The target is the archaeal large ribosomal subunit protein uL18. Its binding site is a largely helical surface, bordered by loops and a strand, that mixes nonpolar and aromatic side chains with several arginines. All structures and binding outcomes described here are computed, not measured.

Target sequence: MARAKGPKYESAFRRRRENKTNFAKRLALVKSGLPRMVIRRGSTSLVVQFVKYSEKGDKVIAGANSAALKKFKWAPRANVPTAYLTGLYAGRLAKKNGVKEFVLDMGLYAPVKNSVAFAAQKGALDSGLSASHGEGLTDEGRISGTHIEAYAKSLDESEYKKRFSSYLRDGFKPRDFVSHFKASKEAILKEA

Starting nanobody (VHH), numbered sequentially along the chain: EVQLVESGGGLVEAGGSLRLSCVASGLTFSVYEMAWFRQVPGQEREFVSHISANGRSTYYADSVKGRFTISRDNAKNAMYLQMNELKPDDTAVYYCAAAPPLTWDLPKASEYDFWGQGTQVTVSS

Structure prediction before any mutation:
Amino acid sequence: MARAKGPKYESAFRRRRENKTNFAKRLALVKSGLPRMVIRRGSTSLVVQFVKYSEKGDKVIAGANSAALKKFKWAPRANVPTAYLTGLYAGRLAKKNGVKEFVLDMGLYAPVKNSVAFAAQKGALDSGLSASHGEGLTDEGRISGTHIEAYAKSLDESEYKKRFSSYLRDGFKPRDFVSHFKASKEAILKEA
Amino acid sequence: EVQLVESGGGLVEAGGSLRLSCVASGLTFSVYEMAWFRQVPGQEREFVSHISANGRSTYYADSVKGRFTISRDNAKNAMYLQMNELKPDDTAVYYCAAAPPLTWDLPKASEYDFWGQGTQVTVSS
Repeated sequence: MARAKGPKYESAFRRRRENKTNFAKRLALVKSGLPRMVIRRGSTSLVVQFVKYSEKGDKVIAGANSAALKKFKWAPRANVPTAYLTGLYAGRLAKKNGVKEFVLDMGLYAPVKNSVAFAAQKGALDSGLSASHGEGLTDEGRISGTHIEAYAKSLDESEYKKRFSSYLRDGFKPRDFVSHFKASKEAILKEA
Repeated sequence: EVQLVESGGGLVEAGGSLRLSCVASGLTFSVYEMAWFRQVPGQEREFVSHISANGRSTYYADSVKGRFTISRDNAKNAMYLQMNELKPDDTAVYYCAAAPPLTWDLPKASEYDFWGQGTQVTVSS
């Protein structure tokens, strides 16, 4: 919050107005009446949920934890490809529960949340759902993990094994990242 | 040895523009996520902007959104920050940073492996 703006005492006041604006934006999303897609982030996992407002709090219509992707031979991590696949799976489950259209709820914070939220949204769109507004473009290569694969291929064998030891223990080969992604995506679409 | 070298800083009047450059060597630039941070003496480094390895995904701190534009040219091993509508609050040392594309929590300085020496930007009122 270190702003060099002159003697105007309203830095904290501006922050509160920005927070009130974010709250007002969230309230408008609730008033739309559409299910809201919410992404909750853990340290190593994420959860995508489709929720509907009720007087007793949000009601979860459908959702998926990224850990569930293991059954599709995916190695879930805190990254963009996992956010996409989780959104894809959650979207298929939501479709089974009657969801046709949703709005993305990016919450009050976190610019990081914006990038994974757009990937999850793309996954939900690819599951067969529609978004009420179509912003939130994400790079297809970042979604499929092309740049992670390129990075893995750029490393010598020693650095590769060091940087990707966790993936390799899971039987996942980062130098074949895009192939893993495509196979998991196909498996999700086949089952759900 | 990885080196990131910033340039383009200087003194500018409020409302003016500057364009920062960061030239990288000693790494495969096209596979790294890149970012700009800034620091005022006595404060922690503040996230400014991030750009994905292929340049297609960009991200901005709220305080600069709409005024600053990040870009990169992978053929030149360079990243840029176009800074418009500059304010005295933008006065800081601006740092170029590089991270492998392994996580989504990139506004945290701890996620970046390599850093430049910084370039001073001073915005006078």

In the starting model, binder Glu33, Asp105 and Asp113 form salt bridges with target Arg142, Arg41 and Arg163, respectively. Binder Val31 in CDR1 and Pro100, Pro101 and Leu102 in CDR3 gather around target Tyr151. Each round edits the incumbent, the best design so far.

Round 1, E33D+S57N+D105H, gives a large predicted loss, with no reliable pose. The edits shorten the CDR1 acid paired with target Arg142, remove the CDR3 acid paired with target Arg41, and replace a CDR2 serine that grazes target Asp139. Weaker charge pairing is a plausible cause.

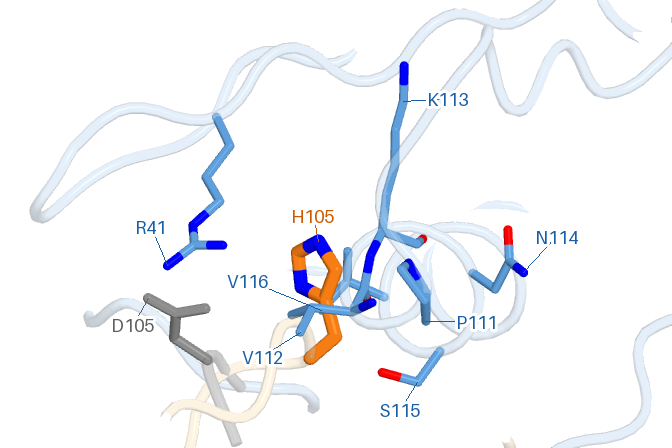
D105H on the earlier design's pose near target Arg41 and Val112, with the old side chain gray, the new one orange and target residues blue. Each close-up shows one of several predicted models, with close polar atoms joined by dashes; the text counts only contacts that most of the models share.

In round 2, A53V+N54I+D113Q is predicted to stabilize the complex and becomes the incumbent. In CDR2, Val53 rests against target His147, which alanine hardly reached, while Ile54 trades a hydrogen bond to target Asp139 for packing. Binder Gln113 loses the salt bridge to target Arg163. The pose shifts, bringing binder Tyr32, Tyr59 and Leu102 against target Tyr151, Val112 and Ile148, respectively. The added packing may outweigh the lost polar contacts.

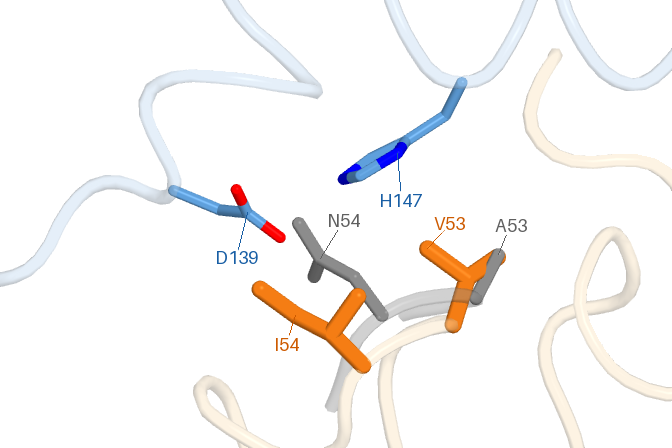
N54I and A53V beside target Asp139 and His147.

Round 3 introduces P100T+L102Y+D105E, and the predicted effect is strongly negative. Binder Pro100 had lain against target Tyr151, Leu102 against target Ile148 and Phe164, and Asp105 had paired with target Arg41. The variant cannot be placed confidently. Since charge is preserved, altered CDR3 shape may be responsible.

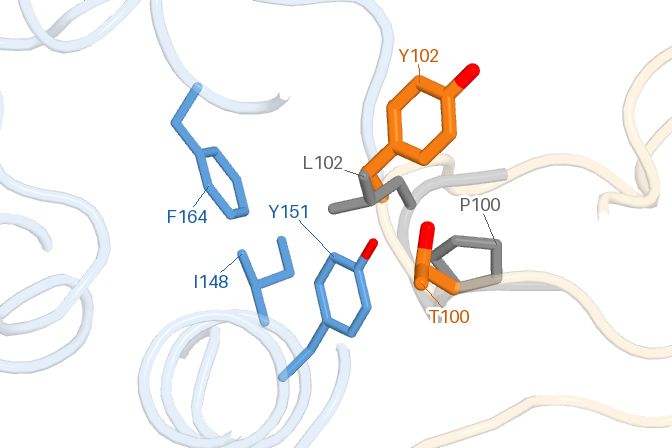
L102Y and P100T on the earlier design's pose, with target Ile148, Tyr151 and Phe164.

For E33D+W104Y+D105Y, round 4 returns a predicted loss and an uncertain pose. In the incumbent, CDR3 Trp104 spreads across target Arg41, Leu46, Ala78, Asn79 and Val116. A smaller tyrosine probably covers this patch less well, and the other edits alter the acids paired with target Arg142 and Arg41.

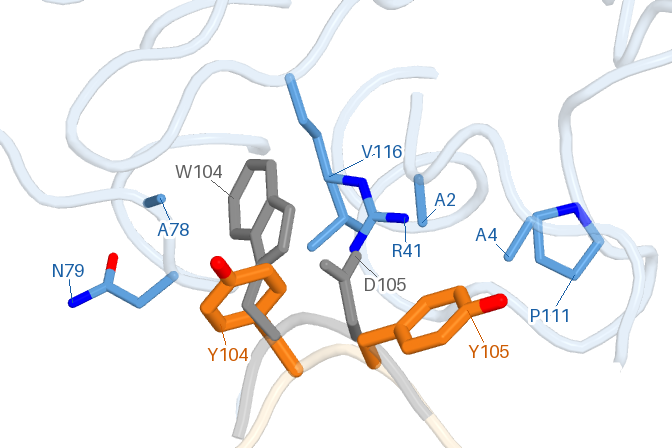
W104Y and D105Y near target Arg41, Ala78, Asn79 and Val116.

Round 5, V53F+T103N, is predicted to destabilize the complex greatly. Binder Val53 had sat against target His147, and the backbone of binder Thr103 had hydrogen-bonded to target Arg142. Phenylalanine may be too bulky here, though no dependable pose confirms it.

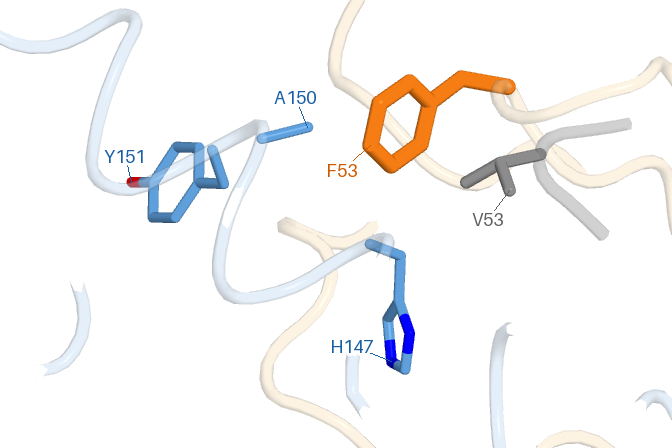
V53F with target His147, Ala150 and Tyr151.

T28Y+D105Y, in round 6, brings a large predicted loss and leaves the binding geometry unresolved. CDR1 Thr28 had only brushed target Ser154, whereas binder Asp105 had paired with target Arg41. Either the missing charge or the added aromatic bulk could be responsible.

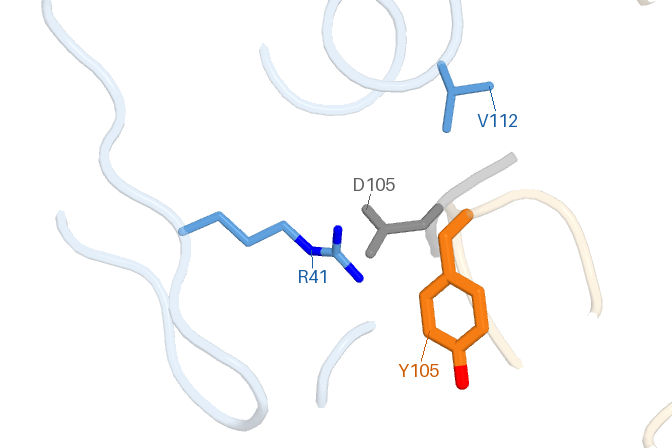
D105Y beside target Arg41 and Val112.

In round 7, Y32A+P101R+W104H has a strongly negative predicted effect, and no trustworthy pose emerges. Binder Tyr32 and Pro101 had both contacted target Tyr151, and Trp104 had covered the patch around target Ala78. Shrinking the aromatics likely sacrifices packing, while a new arginine may suit this arginine-bearing site poorly.

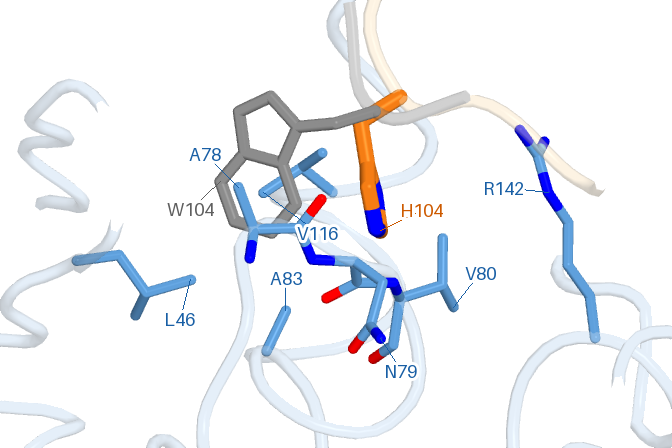
W104H on the earlier design's pose, among target Leu46, Ala78, Asn79 and Val116.

Round 8, R56I+Q113D, yields a predicted gain and is carried forward. CDR2 Arg56 had no persistent contact in the incumbent; in a shifted pose, Ile56 lies against target Leu137 and Asp139. Binder Asp113 restores the salt bridge to target Arg163. Both the nonpolar contact and the recovered charge pair may contribute.

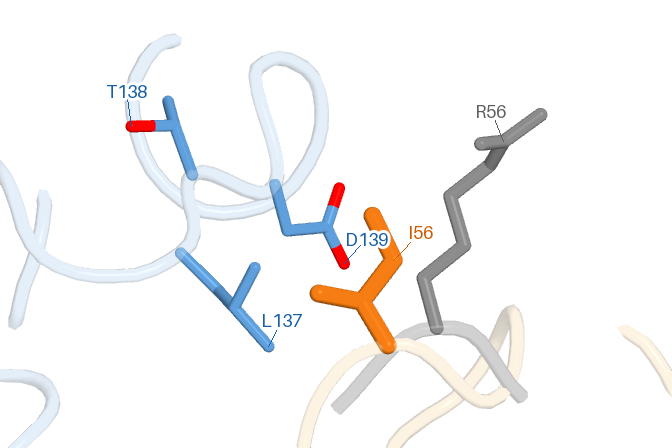
R56I beside target Leu137, Thr138 and Asp139.

With D105Y+D113N, round 9 produces a large predicted loss. The salt bridges to target Arg41 and Arg163 both disappear, leaving binder Tyr105 and Asn113 in only glancing contact with target Arg142 and Arg163, respectively. Neutralizing both acids plausibly weakens attraction to this basic surface.

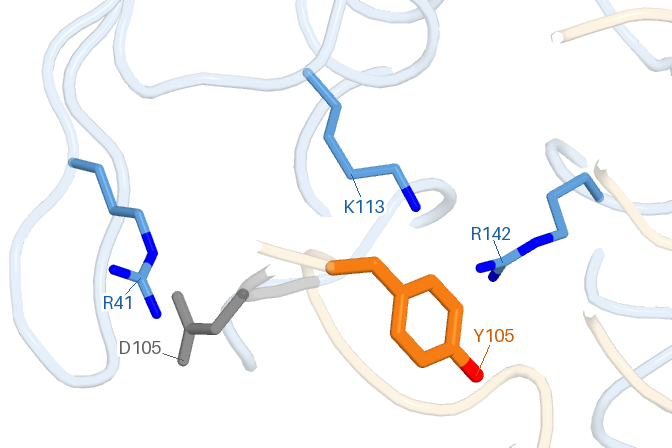
D105Y with target Arg41, Lys113 and Arg142.

Round 10 tests V31W+Y59W, which is predicted to destabilize the complex severely. Binder Val31 had fitted against target Ala150 and Tyr151, and binder Tyr59 against target Val112. Tryptophan may crowd either spot, but the variant's placement is too uncertain to tell.

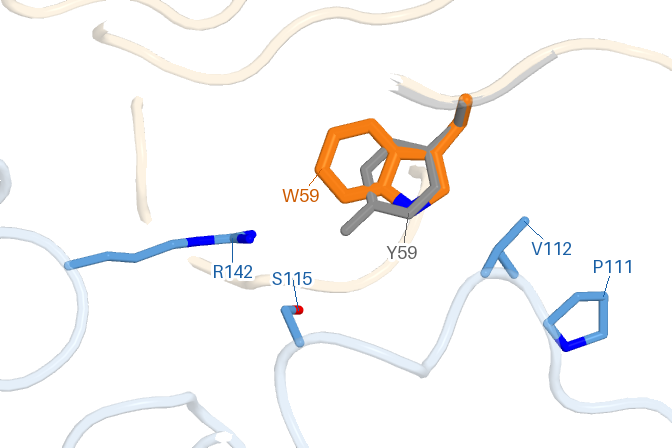
Y59W on the earlier design's pose, near target Pro111, Val112, Ser115 and Arg142.

For V31Q+V53G+D105E in round 11, the predicted effect is strongly negative, with no reliable pose. The edits put a polar group where valine met target Ala150 and Tyr151, delete the side chain touching target His147, and lengthen the acid facing target Arg41. Lost nonpolar packing is one likely contributor.

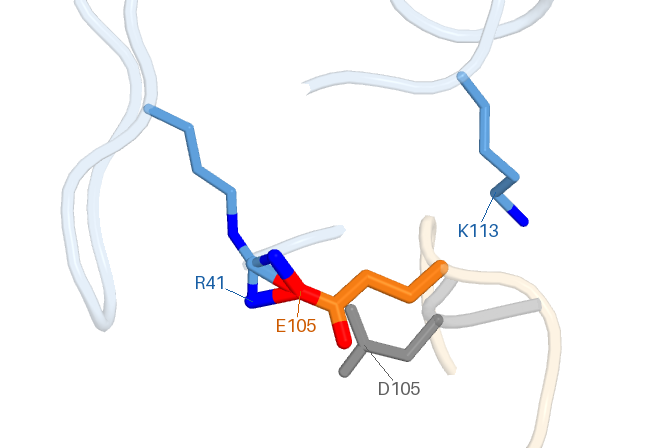
D105E beside target Arg41 and Lys113.

Round 12, L102Y+D113N, results in a large predicted loss. The pose shifts, although binder Tyr102 keeps leucine's partners, target Ile148, Tyr151 and Phe164. Binder Asn113 gives up the salt bridge to target Arg163. That bridge was also lost within round 2's predicted gain, so a poorer fit of the larger, more polar tyrosine may share the blame.

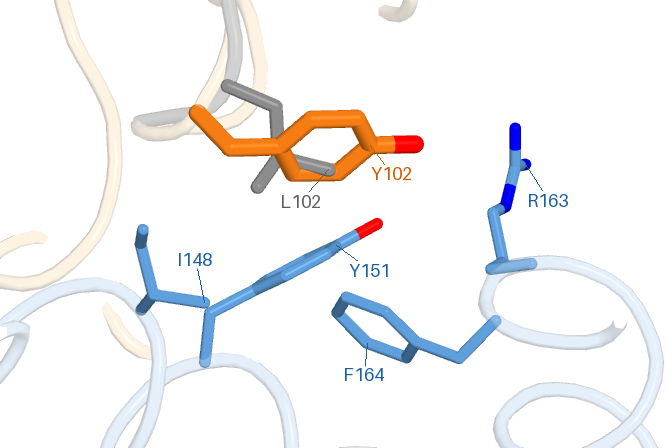
L102Y among target Ile148, Tyr151, Arg163 and Phe164.

In round 13, I54N+T103Y has a positive predicted effect and becomes the incumbent. The restored binder Asn54 hydrogen-bonds to target Asp139 and His147, where isoleucine had simply leaned on Asp139. Binder Tyr103 only skims target Arg142, losing threonine's backbone hydrogen bond. An amide plausibly suits the acidic neighbour better than isoleucine does, though the edits are not tested separately.

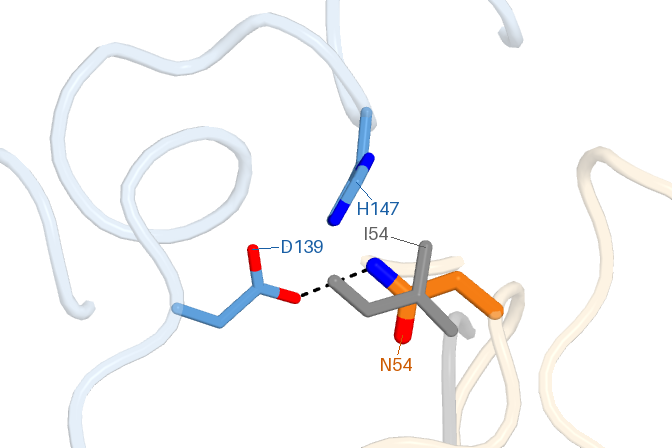
I54N with target Asp139 and His147.

Round 14, L106Y+P107T+E111I, is predicted to stabilize the complex and is retained. In CDR3, Thr107 settles against target Val112, whereas proline had no lasting contact. Binder position 106 exchanges a light touch on target Val112 for one on Arg142, and binder position 111 still has no steady partner. The salt bridge from binder Asp105 to target Arg41 disappears, so the contacts explain the result only partly.

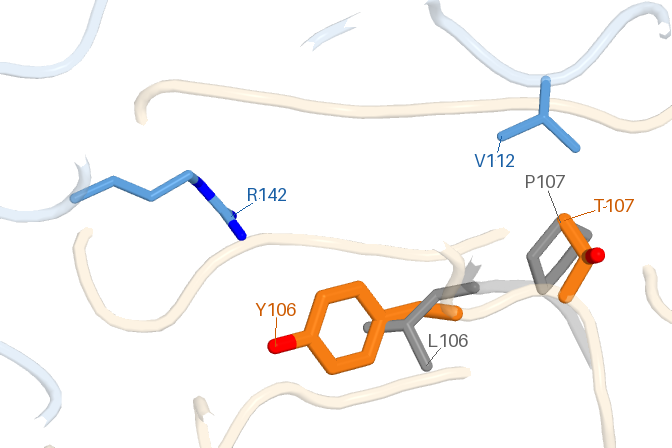
L106Y and P107T near target Val112 and Arg142.

T28V+S52N+S57G, in round 15, gives a predicted loss. Binder Val28 sits more firmly against target Ser154 than threonine did, binder Asn52 grazes target Asp139 as well as Arg142, and binder position 57 remains without steady contact. These contacts do not account for the outcome.

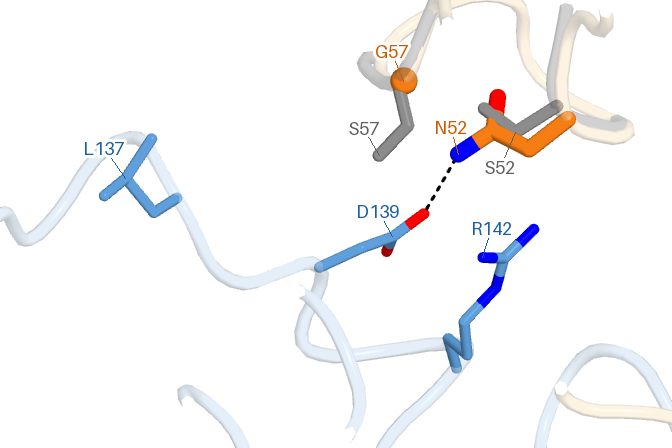
S52N and S57G near target Leu137, Asp139 and Arg142.

The best design overall is that of round 14. It carries A53V+R56I+T103Y+L106Y+P107T+E111I, has a confidently modelled interface and shows a large predicted gain over the start.

Final sequence: EVQLVESGGGLVEAGGSLRLSCVASGLTFSVYEMAWFRQVPGQEREFVSHISVNGISTYYADSVKGRFTISRDNAKNAMYLQMNELKPDDTAVYYCAAAPPLYWDYTKASIYDFWGQGTQVTVSS

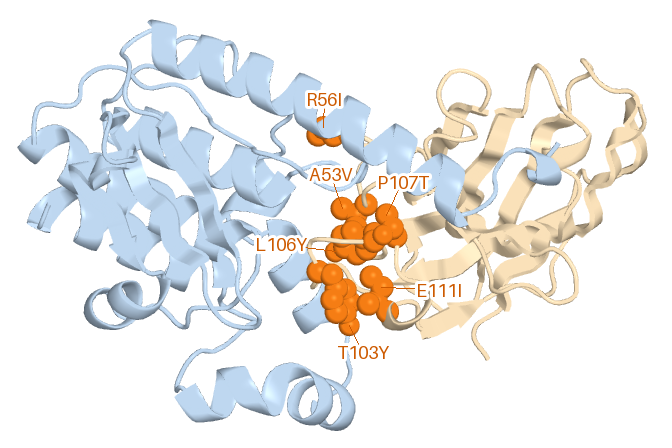
The final complex, with the target pale blue, the binder pale orange and side chains that differ from the start as orange spheres.

Against this target, the predictions favor compact nonpolar side chains on the helical surface around target His147, Ile148, Tyr151 and Phe164. Binder Val31, Val53, Pro100, Pro101 and Leu102 supply these, helped by the ring of Tyr32. They also favor a broad aromatic, binder Trp104, over target Arg41, Ala78 and Val116, and the binder acids Glu33 and Asp113 opposite target Arg142 and Arg163. Around target Asp139, the preferred pairing is a hydrogen-bonding Asn54 with a nonpolar Ile56 on the binder, whose small Thr107 meets target Val112.

The predictions disfavor combinations that put large aromatics at binder positions 31, 53, 59 or 102, shrink Trp104, shorten Glu33 or replace Pro100 or Pro101. Every round replacing binder Asp105 also gives a predicted loss, even though its salt bridge is absent from the final model. Because all edits come in groups, each single-position preference remains an inference.